# Redesigning a nanobody against a DUF433 protein

The target was a bacterial DUF433 domain-containing protein: MVTKPVPLHLDAAGVLRVGNTLVSLDSVLAAFHDGATPEETVQQYDTISLADVYAVISYYLEHQQDIDTYLAARRTQREQLRQDIETRHPPHGIRQRLLARRKQA

The starting binder was a nanobody: QVQLVESGGGLVQAGGSLRLSCAVSGRTFSLYAMGWFRQAPGKEREFVAGIKSSGGSTYVADSAKGRFTISRDNAKNSVYLQMDSLKPEDTALYYCAATWVGIIGIFLSPEGYLYWGQGTQVTVSS

Backbone model:
Amino acid sequence: MVTKPVPLHLDAAGVLRVGNTLVSLDSVLAAFHDGATPEETVQQYDTISLADVYAVISYYLEHQQDIDTYLAARRTQREQLRQDIETRHPPHGIRQRLLARRKQA
Amino acid sequence: QVQLVESGGGLVQAGGSLRLSCAVSGRTFSLYAMGWFRQAPGKEREFVAGIKSSGGSTYVADSAKGRFTISRDNAKNSVYLQMDSLKPEDTALYYCAATWVGIIGIFLSPEGYLYWGQGTQVTVSS
């Protein structure tokens, strides 16, 4: 029996995205940990499907250590990118810092 | 800013052995899952073997099971592919690859990898 792959893909920046969307695995799992249901999550991220949210959460529960390792590596990369951006573009407005951080979500 | 350099390829007769090495630059080698892939002319790049960042879990493609062994040495920032009982069908360009996505449904395919080496040629004569 052939199992279908989990609806995740790795983009060029090393971020796992849900389905064919730009919504990150990080965002879906953050909502899950905050107590959101999959139904509430698709209301927040209207480009992802309910089936994909359930599949991602089920996959996470079966592979928690691997995914937690991935999330830890993501935090390290985001911090390094933030420091690089602040070095090249010293802070001069909160909007620009927020936009820079959003690029890695 | 990770660079991967493969070595150890060459010409070997069928039934012989080779050991490929991949040197990985950068500070976070211990966080990467590592894979070996190969590509023969006219074919897609295919998974050969993979090892999770912890070093305990390894995966080998069915075509290589029992013949190839992947290992890693975190102190030397290196990953190795021991290839035994080589067959002409193993002739290919072999690539080392790195990812921080050591998740089973993902790191067994090329799309799960962020950094790639330039490849080392393995040629197995009959």
């Amino acid at each position: 029996m052939v199992t279908k792959p989990v609806p995740l893909h790795l983009d060029a920046a090393g971020v796992l995205r849900v389905g064919n969307t730009l919504v990150s695995l990080d965002s879906v799992l953050a909502a899950f940990h905050d107590g959101a249901t999959p139904e509430e999550t698709v209301q927040q991220y209207d480009t992802i499907s309910l089936a994909d949210v359930y599949a991602v959460i089920s996959y996470y529960l079966e592979h928690q250590q691997d995914i937690d390792t991935y999330l830890a590596a993501r935090r390290t990369q985001r911090e390094q990118l933030r420091q690089d951006i602040e070095t090249r573009h010293p802070p001069h407005g909160i909007r620009q810092r927020l936009l820079a951080r959003r690029k890695q979500a | 800013q990770v660079q991967l350099v493969e070595s150890g390829g060459g010409l070997v007769q069928a039934g012989g052995s080779l050991r490929l090495s991949c040197a990985v630059s950068g500070r976070t080698f211990s966080l990467y899952a590592m894979g070996w892939f190969r590509q023969a002319p006219g074919k897609e790049r295919e998974f050969v073997a993979g090892i999770k960042s912890s070093g305990g879990s390894t995966y080998v493609a069915d075509s290589a099971k029992g013949r190839f062994t992947i290992s890693r040495d975190n102190a030397k920032n290196s990953v190795y592919l021991q290839m035994d009982s080589l067959k002409p069908e193993d002739t290919a360009l072999y690539y080392c690859a790195a990812t921080w996505v050591g998740i089973i449904g993902i790191f067994l395919s090329p799309e799960g990898y962020l950094y790639w080496g330039q490849g080392t040629q393995v040629t197995v004569s009959s």

The site combined a helical surface, running from target Tyr59 to Asp84, with strand residues Leu10 and Leu16 and the turn between them. Residues are numbered sequentially along each chain, not by an antibody scheme.

The binder's CDR3 loop made most of the starting contacts, largely through the hydrophobic Trp100, Val101, Ile103, Ile106 and Leu114. Its Gly105 backbone hydrogen-bonded to target Tyr59, while Lys52 in CDR2 formed a salt bridge with target Asp66. All structures and binding changes here were computed, not observed.

## Tyrosine in place of Ile103

Tyrosine in place of Ile103 in CDR3 left the nanobody a weaker predicted binder. The isoleucine had nestled against target Tyr59, Asp66 and Ile67. The new complex could not be modelled reliably, perhaps because the ring needed more room.

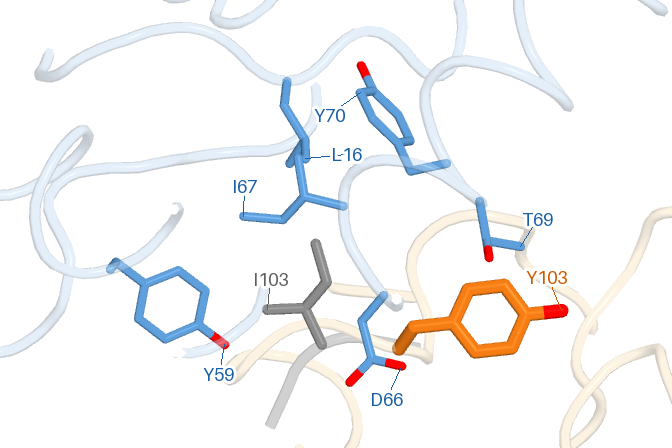
Tyrosine (orange) in place of binder Ile103 (gray), with target residues in blue, including Tyr59, Asp66 and Ile67. Throughout, dashed lines are the polar contacts of just the one model drawn; the text goes by what most predictions agree on, which may be fewer bonds.

## Tyrosine in place of Leu114

With tyrosine in place of Leu114, late in CDR3, the design was predicted to come out far behind the starting nanobody. Leucine had rested on target Leu10 and Gly14, where a larger, more polar side chain may have fitted poorly. No dependable bound structure emerged.

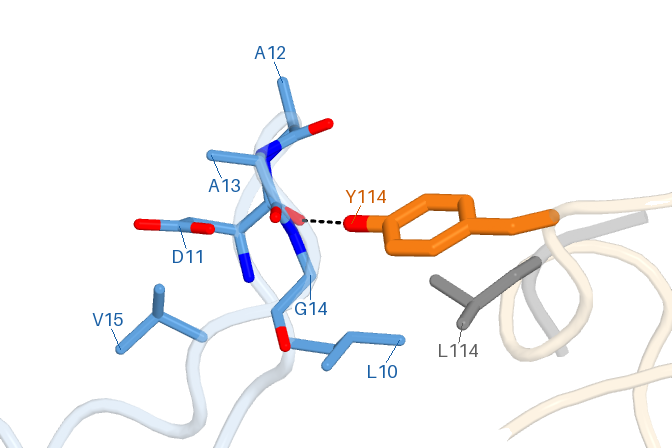
Tyrosine in place of binder Leu114, with target Leu10 through Val15.

## Serine in place of Ala33

Carrying serine in place of Ala33 in CDR1, the binder was essentially unchanged in predicted binding. Neither residue touched the target consistently, although binder Ile106 lost contact with target Leu16. Alanine stayed.

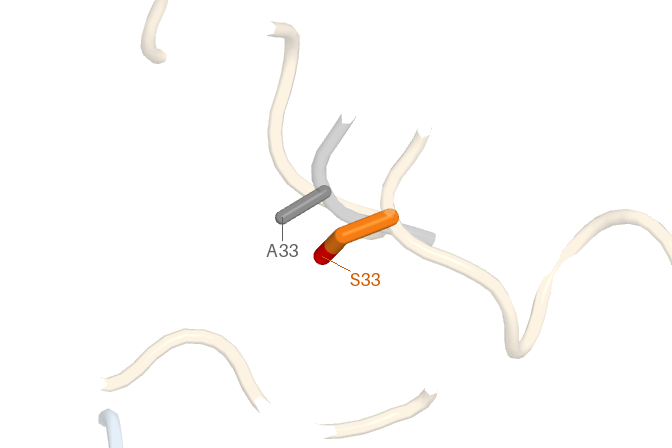
Serine in place of binder Ala33, with no target residue near enough to draw.

## Phenylalanine in place of Leu114

With phenylalanine in place of Leu114, computed binding stayed put. The ring kept leucine's contacts with target Leu10 and Gly14, suggesting that tyrosine's trouble had been its hydroxyl more than its ring. Elsewhere, gains such as a hydrogen bond from binder Ser54 to target Gln65 came with lost contacts at binder Ile103 and Ile106. The starting sequence remained the best design so far.

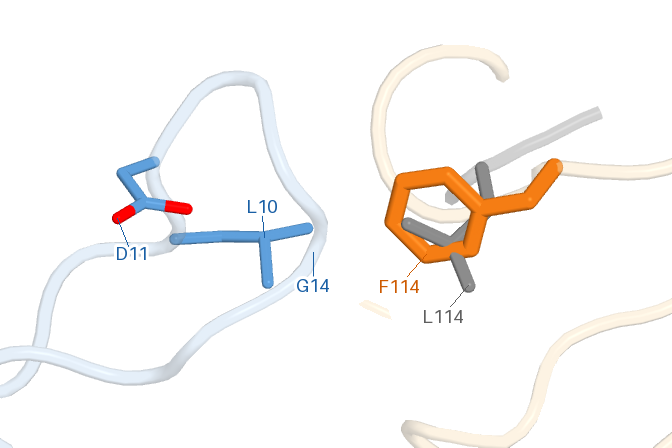
Phenylalanine in place of binder Leu114, with target Leu10, Asp11 and Gly14.

## Leucine in place of Trp100

Leucine in place of Trp100 in CDR3 made the nanobody a stronger predicted binder. Tryptophan had hydrogen-bonded to the target's Gly14 backbone and lain against Gly14, Tyr70, Ala73 and Gln77. Leucine kept only the Gln77 contact.

Meanwhile, binder Tyr32 gained a hydrogen bond to Gln77 and binder Leu114 reached target Ala12, while both Val101 and Leu114 let go of target Leu10. The smaller side chain may have allowed the loops to settle more comfortably. This replacement was carried forward.

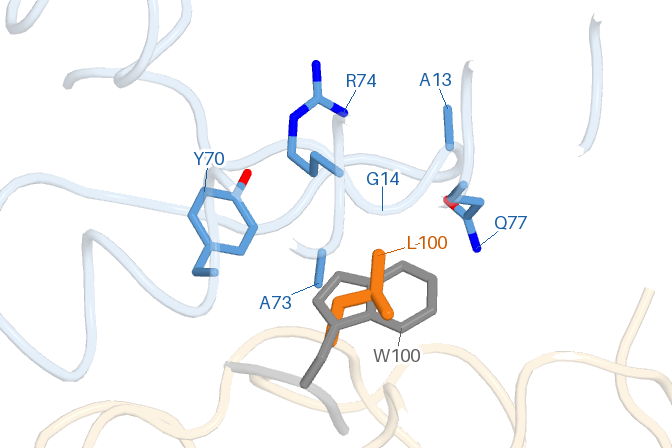
Leucine in place of binder Trp100, with target residues including Gly14, Tyr70 and Gln77.

## Leucine in place of Ile106

Leucine in place of Ile106 in CDR3 came out behind the best design so far in the predictions. Isoleucine had pressed against target Leu16, whereas leucine only grazed Leu8 and Leu16. The two side chains are the same size, so the position of the branch probably mattered.

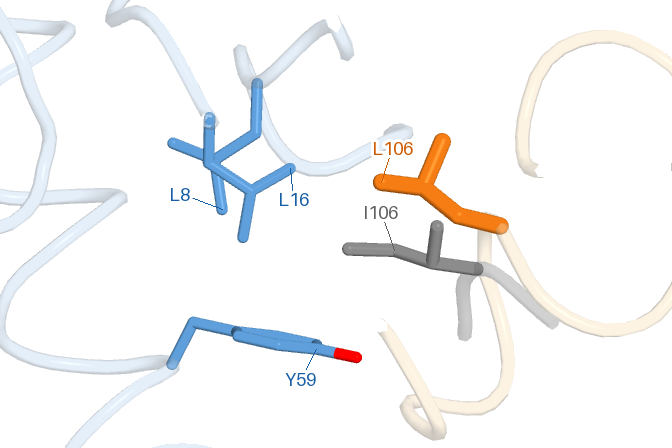
Leucine in place of binder Ile106, with target Leu8, Leu16 and Tyr59.

## Serine in place of Tyr113

Carrying serine in place of Tyr113 in CDR3, the binder was severely impaired in predicted binding. Both residues merely brushed target Leu10, and binder Leu114 even gained contact with target Ala13, so the contacts did not explain the loss. The ring may have supported the loop itself.

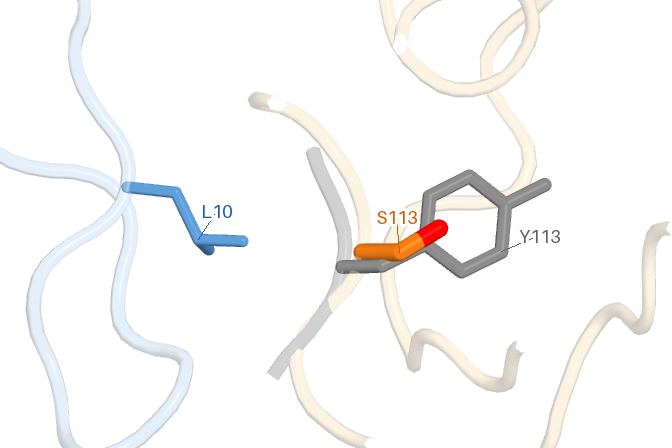
Serine in place of binder Tyr113, with target Leu10.

## Leucine in place of Ile104

With leucine in place of Ile104 in CDR3, modelled binding held about steady. Either side chain hardly reached target Asp66, consistent with a position contributing little direct packing. The replacement was not kept.

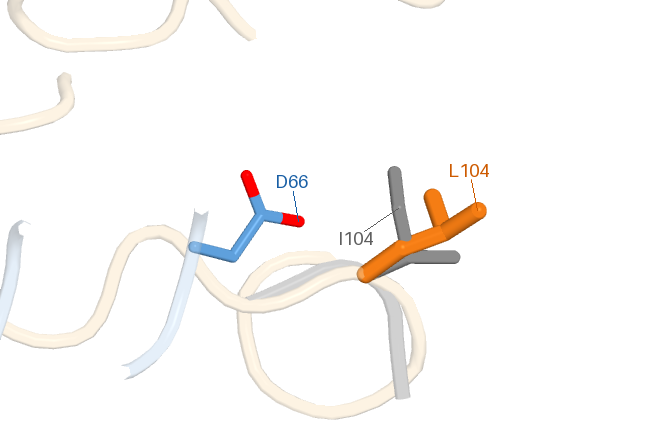
Leucine in place of binder Ile104, with target Asp66.

## Proline in place of Leu108

Proline in place of Leu108 left a much weaker predicted binder, with no trustworthy placement on the target. Leucine had made no lasting target contact, so the cause was probably indirect. Proline restricts the backbone and lacks an amide hydrogen, which could have distorted CDR3.

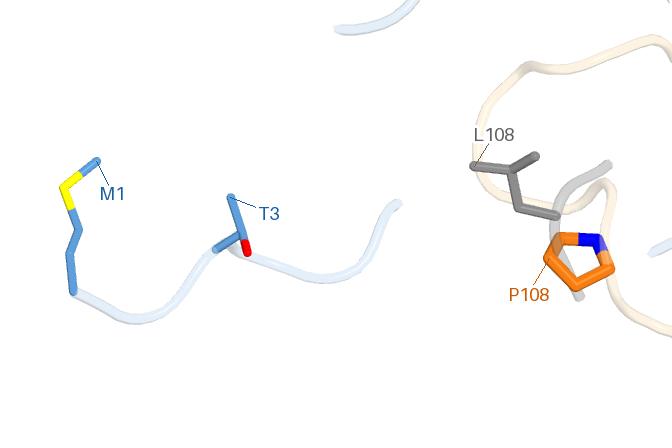
Proline in place of binder Leu108, with target Met1 and Thr3.

## Proline in place of Leu31

With proline in place of Leu31 in CDR1, the design was expected to fall far behind the best design so far. Leucine had leaned on Ala73 and Thr76 of the target helix. The new binding geometry was uncertain, but proline may have both shortened that reach and bent the loop.

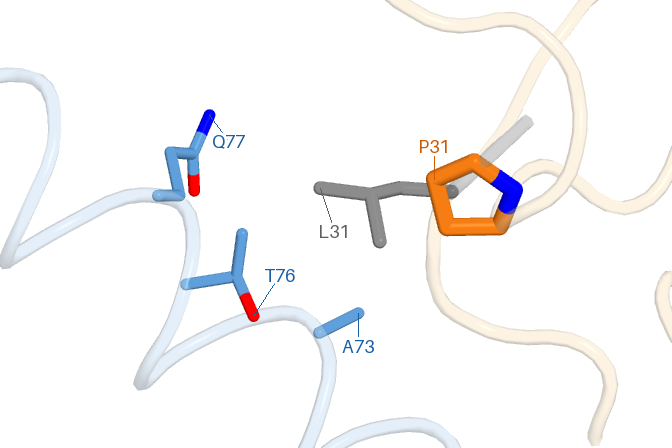
Proline in place of binder Leu31, with target Ala73, Thr76 and Gln77.

## Tyrosine in place of Val101

Carrying tyrosine in place of Val101 in CDR3, the nanobody was greatly impaired in computed binding. Valine had tucked against target Leu16 and Tyr70, where strand met helix. Tyrosine gave no convincing complex and was plausibly too bulky for that junction.

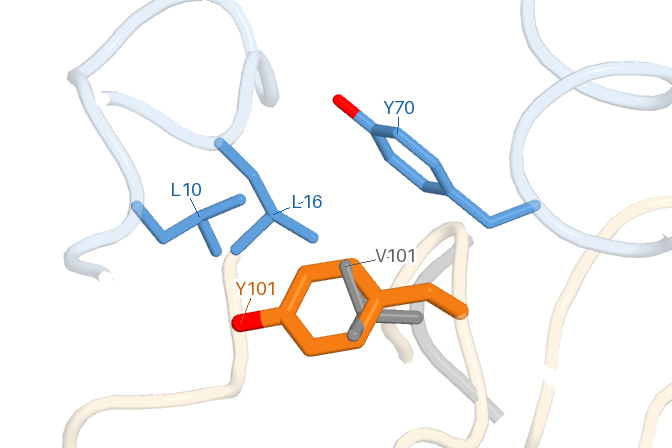
Tyrosine in place of binder Val101, with target Leu10, Leu16 and Tyr70.

## Proline in place of Ile104

With proline in place of Ile104, predicted binding went up. Like isoleucine, proline only skimmed target Asp66, so contacts offered no explanation. Since leucine had made little difference here, proline may have helped by holding the CDR3 backbone in a suitable shape. It joined Leu100 in the best design so far.

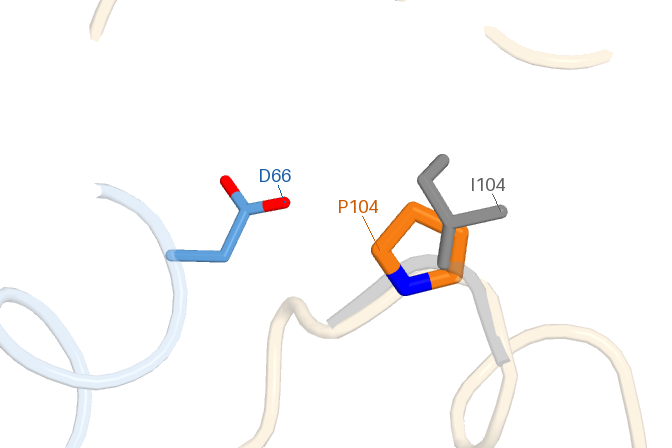
Proline in place of binder Ile104, with target Asp66.

## Tyrosine in place of Ile103, beside Pro104

Tyrosine in place of Ile103, now in the updated loop, left the nanobody a far weaker predicted binder. Isoleucine had still been seated against target Tyr59, Asp66 and Ile67, and tyrosine again yielded no reliable structure. The retained replacements had apparently made no room for it.

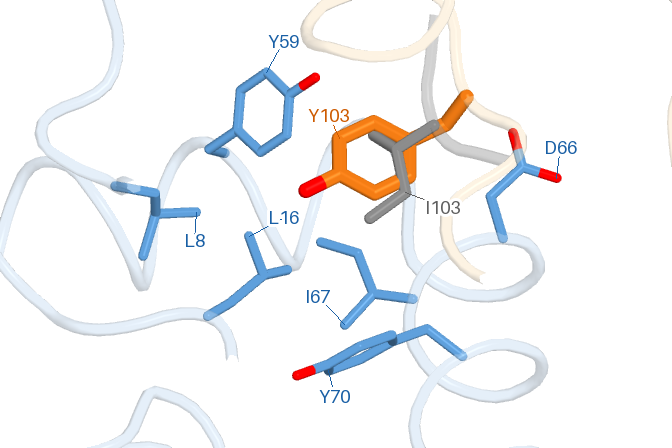
Tyrosine in place of binder Ile103, with target residues including Tyr59, Asp66 and Ile67.

## Asparagine in place of Gly102

Asparagine in place of Gly102 in CDR3 was predicted to trail the best design so far. Glycine had scarcely touched target Asp66, while asparagine settled against target Thr69. That added contact may have been outweighed by losing glycine's backbone freedom.

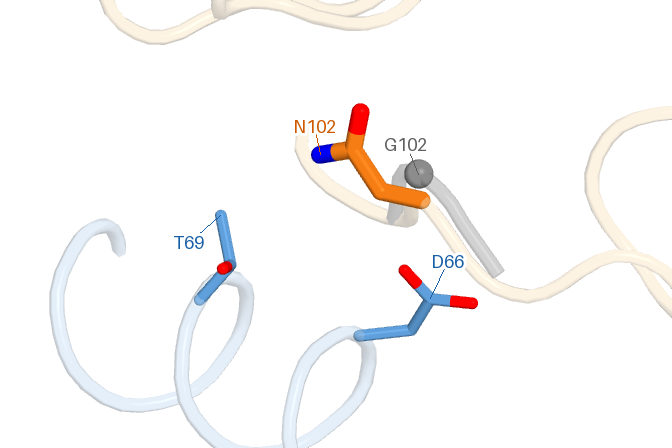
Asparagine in place of binder Gly102, with target Asp66 and Thr69.

## Leucine in place of Thr28

Carrying leucine in place of Thr28 in CDR1, the binder was about unchanged in modelled binding. A glancing contact with target Gln80 became a fuller one, but covering a polar residue at the site's edge seemingly offered little. Threonine stayed.

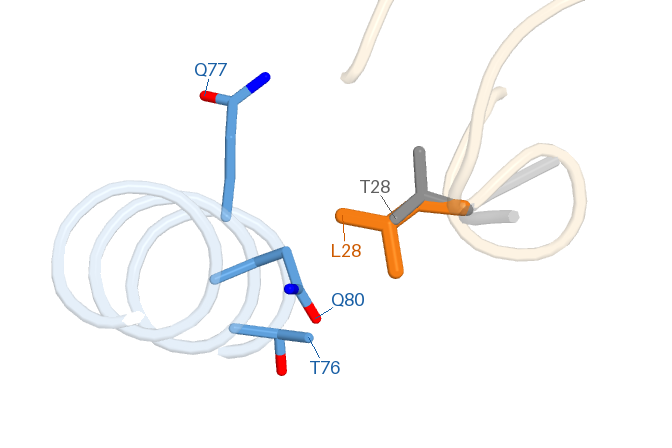
Leucine in place of binder Thr28, with target Thr76, Gln77 and Gln80.

## Aspartate in place of Glu111

With aspartate in place of Glu111 in CDR3, predicted binding stayed roughly level. The shorter side chain preserved both the negative charge and the faint contact with target Leu10. It was not carried forward.

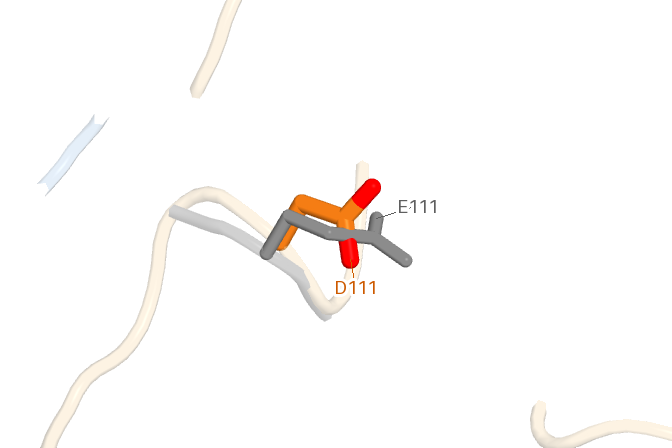
Aspartate in place of binder Glu111, with no target residue near enough to draw.

## Valine in place of Leu114

Valine in place of Leu114 left the nanobody a stronger predicted binder. By this stage leucine rested only on target Ala12, whereas valine met Leu10, Ala12 and Gly14. Its compact, nonpolar shape probably let CDR3 sit closer to the target's turn. The replacement was kept.

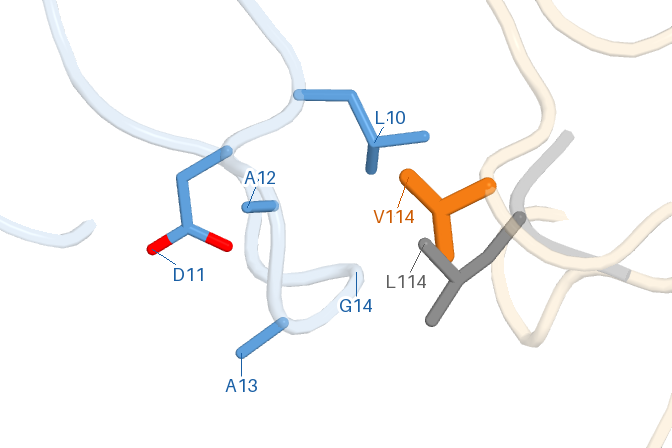
Valine in place of binder Leu114, with target Leu10 through Gly14.

## What this target wanted

The best design overall combined Leu100, Pro104 and Val114. Its interface was modelled with confidence, and it was predicted to bind far better than the starting nanobody.

Its sequence was: QVQLVESGGGLVQAGGSLRLSCAVSGRTFSLYAMGWFRQAPGKEREFVAGIKSSGGSTYVADSAKGRFTISRDNAKNSVYLQMDSLKPEDTALYYCAATLVGIPGIFLSPEGYVYWGQGTQVTVSS

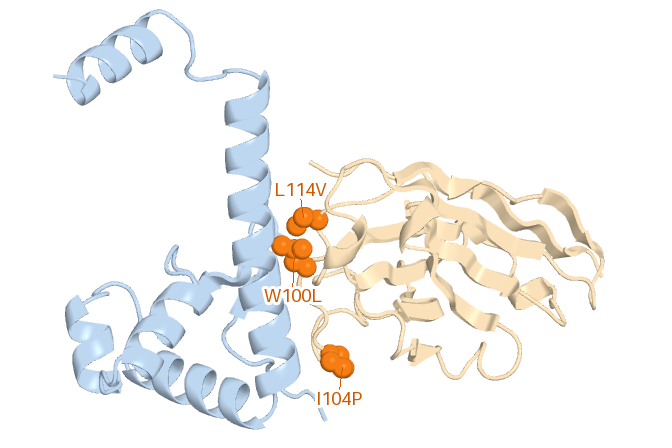
The final complex, with the target pale blue, the binder pale orange and the replaced side chains as orange spheres.

The predictions favored modest aliphatic side chains in CDR3. In the final model, binder Leu100 lay against target Tyr70 and Arg74, Val101 against Leu16 and Tyr70, Ile103 against Asp66 and Ile67, and Ile106 against Leu16, while Val114 covered the turn. Outside CDR3, binder Leu31 met target Ala73 and Thr76. The polar links were binder Tyr32's hydrogen bond to target Gln77 and binder Lys52's salt bridge to target Asp66.

The predictions also favored Gly102, Pro104 and Tyr113 in the binder, probably for loop shape, since they hardly touched the target. They argued against tyrosine at binder positions 101, 103 and 114, leucine at 106, and proline at 31 or 108.